Mutating a nanobody against an Arenivirga flava protein

The target is the pyridoxamine 5'-phosphate oxidase N-terminal domain-containing protein of Arenivirga flava.

Target sequence: MLGGMDAAAERNDTPHRRQWQELAQSQFVSVGTYRRNGALVTTPVWIAADGRNLVLTSEVRTGKVRRLRNDGRILMQVCDRFGRILAGASQVPGVGRLVDDAEQERRALRCLRRKYGVQFSLVLRLERFIRLVQRRSADRVIISIEPVVAAD

Starting nanobody binder, numbered sequentially rather than by an antibody scheme: EVQLVESGGGTVQPGGSLRLSCEVSGTSFRLNAVGWDRQAPGKQRELVATITSGGSIEYADSVKGRFAISRDKDKNTVYLEMNNLKPEDTAVYYCDVLEGLFPGLDSEKSWGQGTQVTVSS

Structure prediction before any mutation:
Amino acid sequence: MLGGMDAAAERNDTPHRRQWQELAQSQFVSVGTYRRNGALVTTPVWIAADGRNLVLTSEVRTGKVRRLRNDGRILMQVCDRFGRILAGASQVPGVGRLVDDAEQERRALRCLRRKYGVQFSLVLRLERFIRLVQRRSADRVIISIEPVVAAD
Amino acid sequence: EVQLVESGGGTVQPGGSLRLSCEVSGTSFRLNAVGWDRQAPGKQRELVATITSGGSIEYADSVKGRFAISRDKDKNTVYLEMNNLKPEDTAVYYCDVLEGLFPGLDSEKSWGQGTQVTVSS
């Protein structure tokens, strides 16, 4: 919150560029999606940069996926693994969509694996094994989030 | 599907006390955390208190020392005891749960319809 550095940075960057990079580097990000009545529903996710976008994976039959099919607006904040938002965390808007292209899906998964390492791959394999034993589907989808750019 | 029913809200004088209850039901039972959020008119929803499956408890700074969260595993109920209430505590209080085996990958947060707490003269 010290002043001198901020003035130079504001002239050269979009107002959300630093905040976007902070989200991309954080271990957990609170991803908020909206109900039809405008209420915000948040959940902590693993998230990674994929070019200009942020990507995350979700089980297909979750509330966030249902809400995104209706309203693509997303609000993001850095959080802990329980979704607790620390005081002063910036709110960063985005627009989310469900990825339906296999190449984009593979690219997003590589970005997530690069960030979270082998534990990402192991957890996904464990989930699929548990679902196989339970005879339940483990269908997942990639959500890609574009920045909201008001003006160039 | 997890269902959450909050109760115990109402109107109370400043300095008063209330106890909120949240009954958790449904077939899903892998709860990473349970807790309480609140939303005052015109303000963002904020976390008030959380208790994890391992028993760790955390509070928002604004309520530390005044609020106490607890869980009765036998009744599948979460409580929030609110003491020394102030007008700024006026809000709709929501019980929330965080489900999922894999934090970050399959986490999902659910909450109920909320219960109104009003602190006024």

Every structure and every effect on binding described here comes from computation, not experiment.

Does the binder mutation S28I increase predicted binding, decrease it, or leave it unchanged?

Result: Essentially unchanged. Neither serine nor isoleucine at this CDR1 position makes a lasting contact with the target. The starting design remains the reference, the best design so far, on which each step builds.

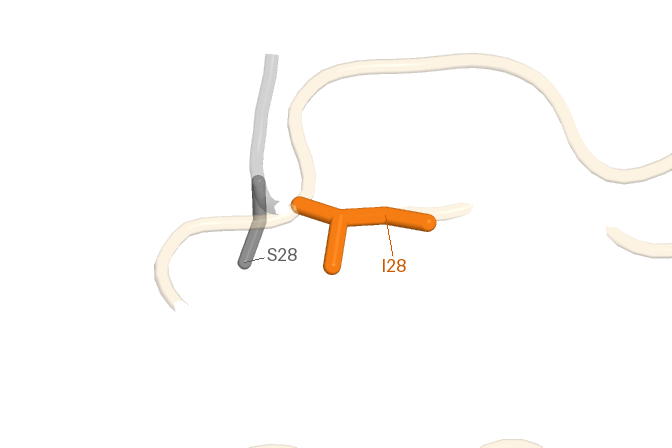
S28I, with the old side chain gray and the new one orange; target residues, blue in other close-ups, are too distant to be drawn. These views use one predicted model apiece and draw its polar contacts as dashes; the description keeps to bonds found in a majority of the models.

Is my colleague right that the G104I, S107F, K109I variant is predicted to bind more poorly than the reference?

Result: Yes, far more poorly. In the reference, CDR3's G104 forms a backbone-to-backbone hydrogen bond with target W46, while S107 and K109 skim the target strand around T43. The variant cannot be placed reliably, so crowding of this loop is only a possible explanation.

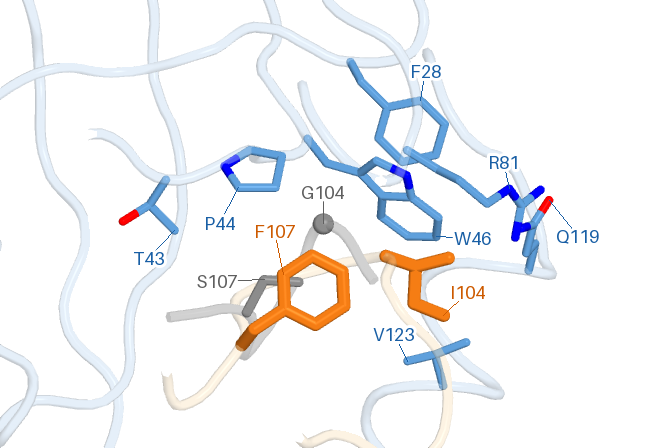
G104I and S107F, with target F28, T43, P44 and W46.

Should I expect L98Q with P103I to leave binding intact, or change it?

Result: Expect a large change for the worse. In the reference CDR3, L98 rests against target P44 and F82, and P103 against target F28. No dependable arrangement emerges for the variant. Glutamine may suit this nonpolar patch poorly, and removing proline may loosen the loop.

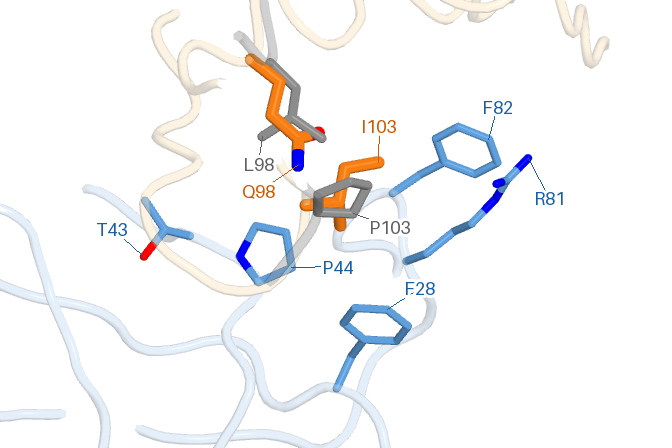
L98Q and P103I, with target F28, P44, R81 and F82.

Is the E58D, Y59I, F102Y variant predicted to bind more strongly?

Result: No, it is predicted to bind more weakly. In CDR2, D58 keeps the salt bridge to target R84, and position 59 had little contact to lose. In CDR3, F102 lay along target helix residues V123, L126, E127 and I130, whereas Y102 meets target W46 and V123. Reduced helix coverage may explain the loss, though F102Y is not tested alone.

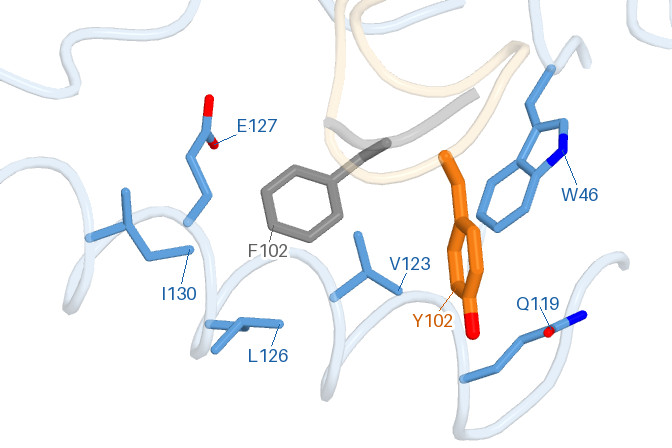
F102Y, with target W46, V123, L126, E127 and I130.

How would you classify the effect of T52R with L98Y on predicted binding?

Result: Greatly decreased. T52 in CDR2 and L98 in CDR3 both lean on target F82 in the reference. Arginine and tyrosine may be too large to fit around that ring, but the variant's placement is too uncertain to tell.

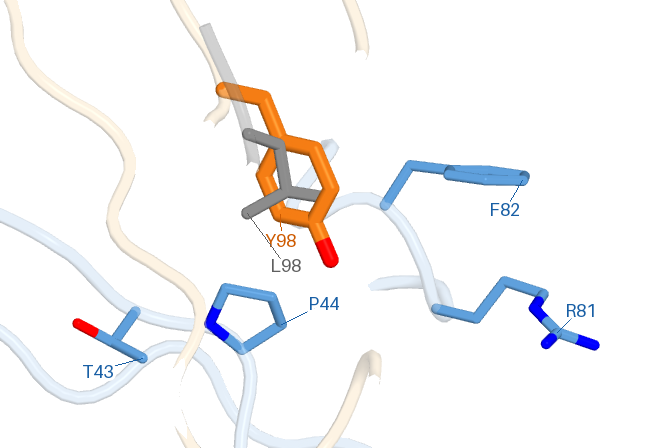
L98Y, with target T43, P44, R81 and F82.

Is it true, as my colleague thinks, that F102L with D106E weakens modelled binding?

Result: Yes, modelled binding is weaker. These conservative CDR3 mutations remove the ring lying on the target helix and lengthen the acid paired with target R131. Shape and reach may therefore matter, although the variant gives no trustworthy structure to check.

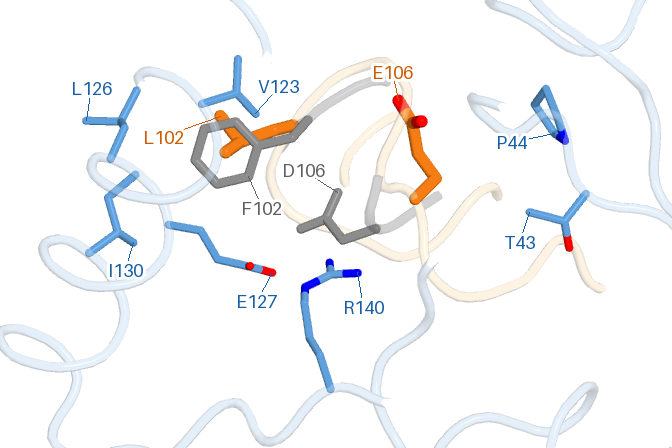
F102L and D106E, with target V123, L126, E127, I130 and R140.

Should I expect N32L to preserve binding or alter it?

Result: Expect a change for the better. In CDR1, asparagine only grazed target F82, while leucine packs against it, plausibly because a nonpolar side chain suits the aromatic ring. Elsewhere, binder S28, F29 and T50 gain contacts with target R136, R131 and R84 respectively, while binder L47 leaves target R84. N32L is carried into the new reference.

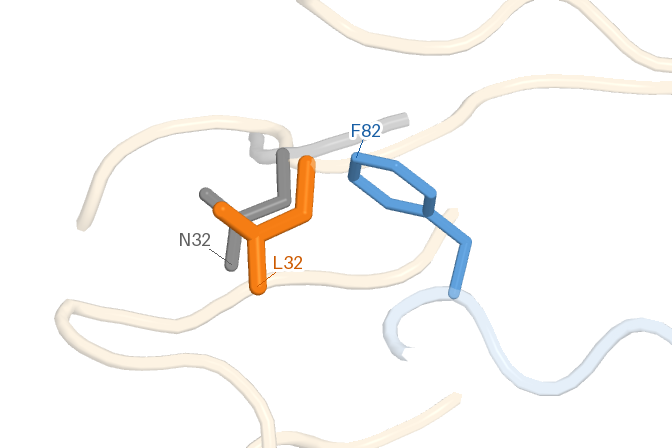
N32L, with target F82.

Is the L98G, P103S variant predicted to bind more strongly than the reference?

Result: No, far more weakly. Glycine removes the side chain that met target P44 and F82, and serine replaces the ring that met target F28 and R81. Lost packing and a floppier CDR3 are likely causes, but the variant has no reliably modelled position.

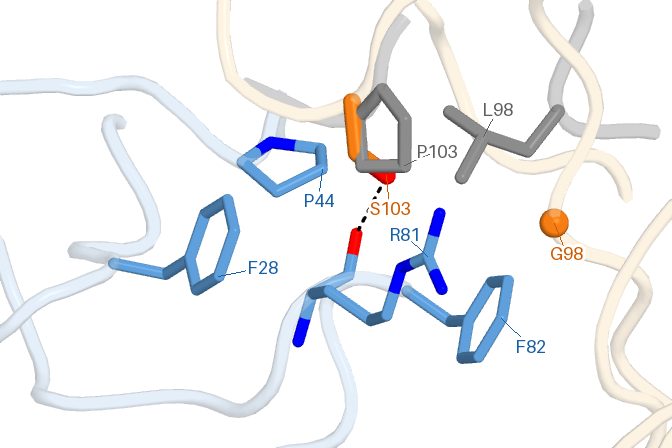
L98G and P103S, with target F28, P44, R81 and F82.

Do S53T, D106Y and S107I together increase predicted binding, decrease it, or leave it unchanged?

Result: They decrease it greatly. Binder D106 had a salt bridge to target R140 and a hydrogen bond to the backbone of target E59; uncharged tyrosine turns instead to target P44 and R81. I107 loses serine's hydrogen bond to the target P44 backbone, while position 53 in CDR2 was hardly engaged. Disrupted polar anchoring of CDR3 is a reasonable inference.

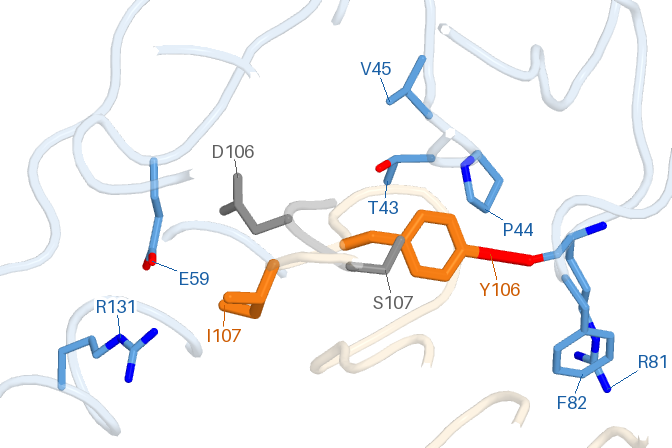
D106Y and S107I, with target P44, E59, R81 and R131.

My colleague expects the F29Y, A33S, E108Y variant to bind more poorly than the reference. Do you agree?

Result: Yes, it is predicted to bind far more poorly. In CDR1, Y29 largely gives up phenylalanine's packing against target R131, while S33 still meets target F82. In CDR3, Y108 stays against target T62 but lacks glutamate's hydrogen bond to the target G63 backbone. Either loss could contribute.

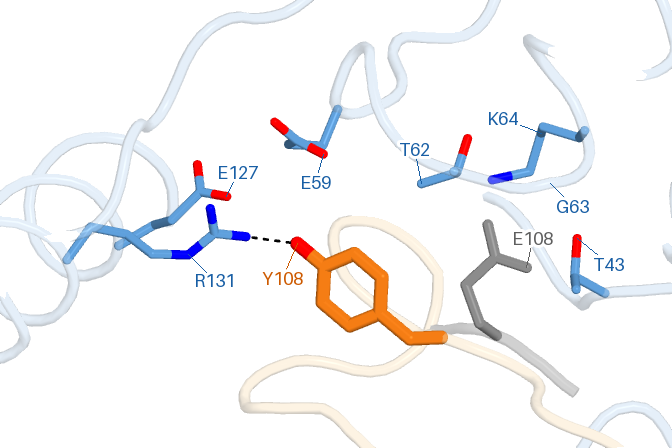
E108Y, with target T62, G63 and K64.

Should I expect S107T with E108W to leave binding intact, or change it?

Result: Expect it to become much worse. T107 keeps the hydrogen bond to target P44 and adds packing there, but W108 loses glutamate's contacts with target T62 and G63. Tryptophan is the likelier culprit, since it cannot accept a backbone hydrogen bond as a carboxylate does, though this step does not separate the two.

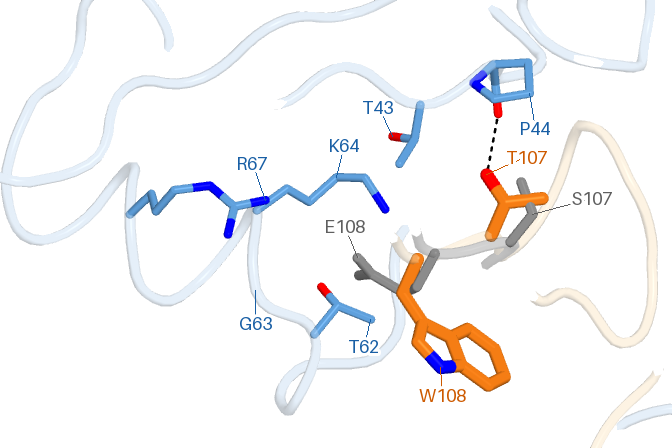
S107T and E108W, with target P44, T62, G63 and K64.

Is the S28I, V34A, K109R variant predicted to bind more strongly?

Result: Yes, predicted binding is stronger. R109 hydrogen-bonds to the backbone of target T42, which lysine scarcely reached. I28 trades a hydrogen bond to target R136 for packing against it, and its backbone bonds to target Q134. Position 34 in CDR1 stays off the target. S28I alone was neutral in the starting design, so its value may depend on context. All three mutations enter the reference, with none singled out for credit.

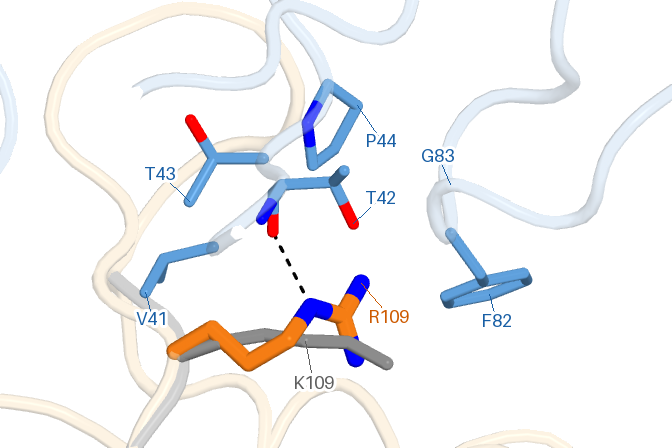
K109R, with target V41, T42, T43 and P44.

How would you classify the effect of A33P with A34M on predicted binding?

Result: Decreased. P33 packs against target F82 more than alanine did, and M34 makes no steady contact. However, binder I28 loses its hold on target Q134 and R136. A rigid proline or a bulkier neighbour may reshape CDR1.

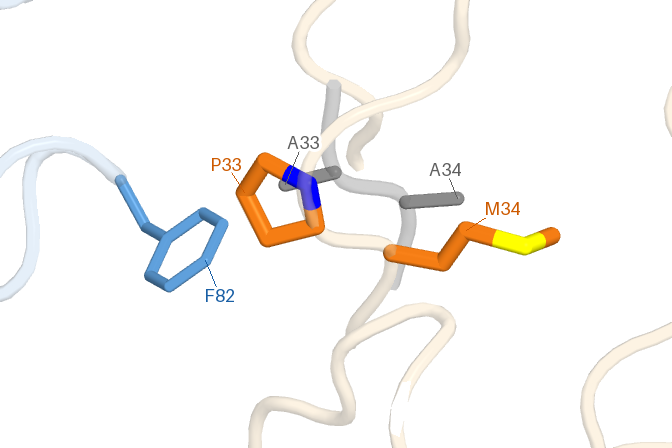
A33P and A34M, with target F82.

Is my colleague right that L32Y lowers computed binding relative to the reference?

Result: Yes, computed binding falls. Tyrosine keeps the contact with target F82 and adds a hydrogen bond to target R81, yet binder I28 and F29 lose their packing against target R136, I130 and R131. The larger ring seems to gain a local bond at the expense of the rest of CDR1.

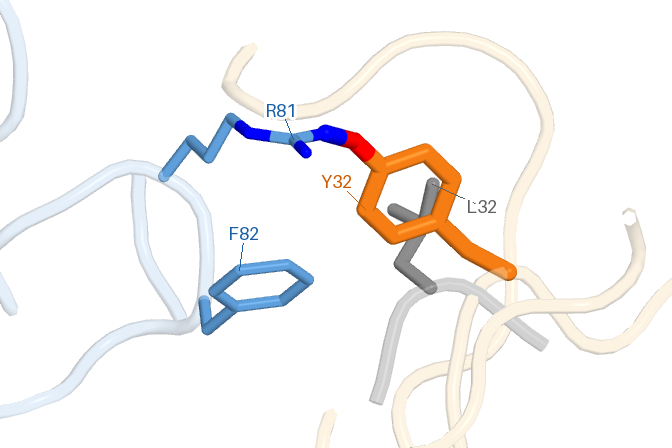
L32Y, with target R81 and F82.

Should I expect T50I with G104I to preserve binding or alter it?

Result: Expect a change for the worse. I50 in CDR2 turns a glancing contact with target R84 into packing, and I104 lies against target F28, V45, W46 and R81. Glycine's backbone hydrogen bond with target W46 disappears, however, and the added packing may not make up for it.

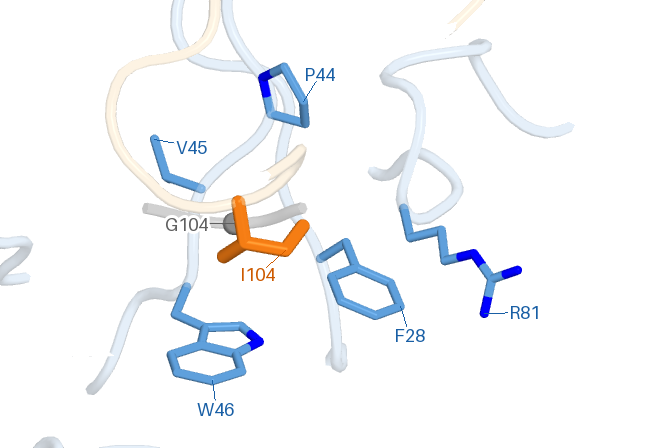
G104I, with target F28, V45, W46 and R81.

Is the A33L, S107A variant predicted to bind more strongly?

Result: Yes, the prediction is for stronger binding. Where alanine only brushed target F82, L33 reaches both that ring and target R84. Position 107 remains marginal, while binder L105 and D106 gain contacts with target K64 and T62. Leucine plausibly fills spare room, though its effect is not isolated. Both mutations join the reference.

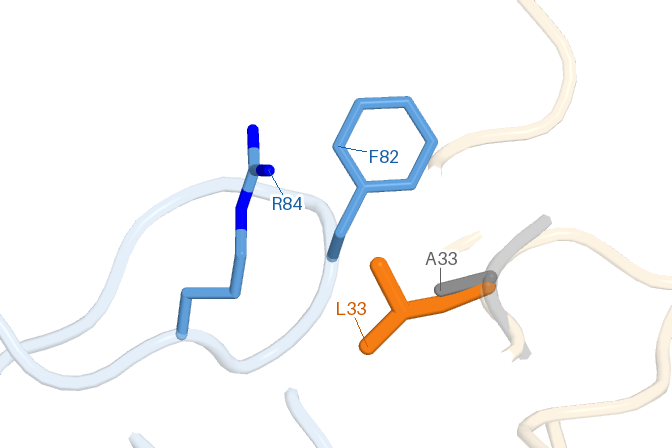
A33L, with target F82 and R84.

Does F29H with D106H increase predicted binding, decrease it, or leave it unchanged?

Result: Decreased. H106 hydrogen-bonds to target R131 but lacks aspartate's salt bridges to target R131 and R140. H29 swaps packing against target R131 and Q134 for a hydrogen bond to the latter. Removing a negative charge near target E127 apparently does not offset these losses, and the reference stands.

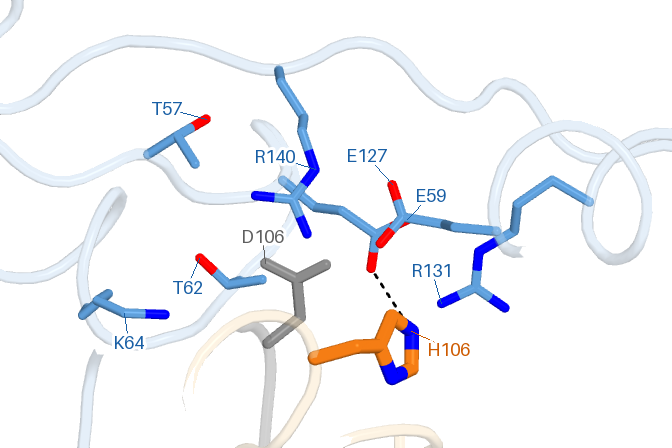
D106H, with target E59, E127, R131 and R140.

The best design overall carries S28I, N32L, A33L, V34A, S107A and K109R. It is predicted to bind far better than the start, with a confidently modelled interface.

Final sequence: EVQLVESGGGTVQPGGSLRLSCEVSGTIFRLLLAGWDRQAPGKQRELVATITSGGSIEYADSVKGRFAISRDKDKNTVYLEMNNLKPEDTAVYYCDVLEGLFPGLDAERSWGQGTQVTVSS

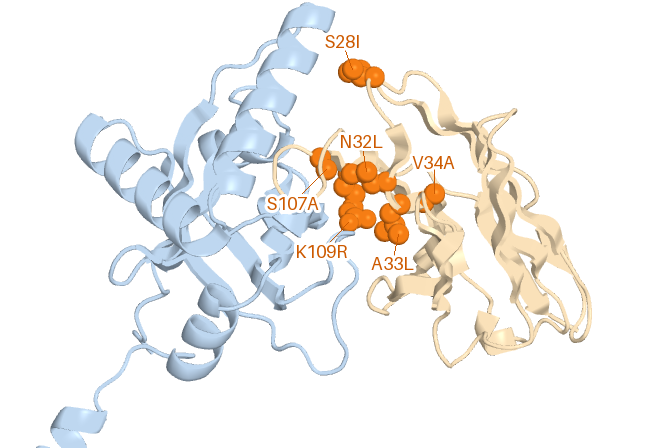
The final complex, with the target pale blue, the binder pale orange and the side chains that differ from the start as orange spheres.

What does this target want from a binder?

The predictions favor medium-sized nonpolar side chains around target F82, namely leucines at binder positions 32, 33 and 98, with T52 alongside and an acid at 58 facing target R84. Binder F29 and F102 cover the target helix running from V123 to Q134, and P103 meets target F28.

In CDR3, they also favor glycine at 104 for the backbone bond to target W46, aspartate at 106 for target R131 and R140, glutamate at 108 for the target G63 backbone, and possibly arginine at 109 for the target T42 backbone.

They disfavor tyrosine at binder position 32, replacing L98, F102 or P103, and bulky residues at 104, 106 or 108. Apart from position 32, these preferences are inferred from combined mutations. A new contact is best weighed against the hydrogen bonds and packing it displaces.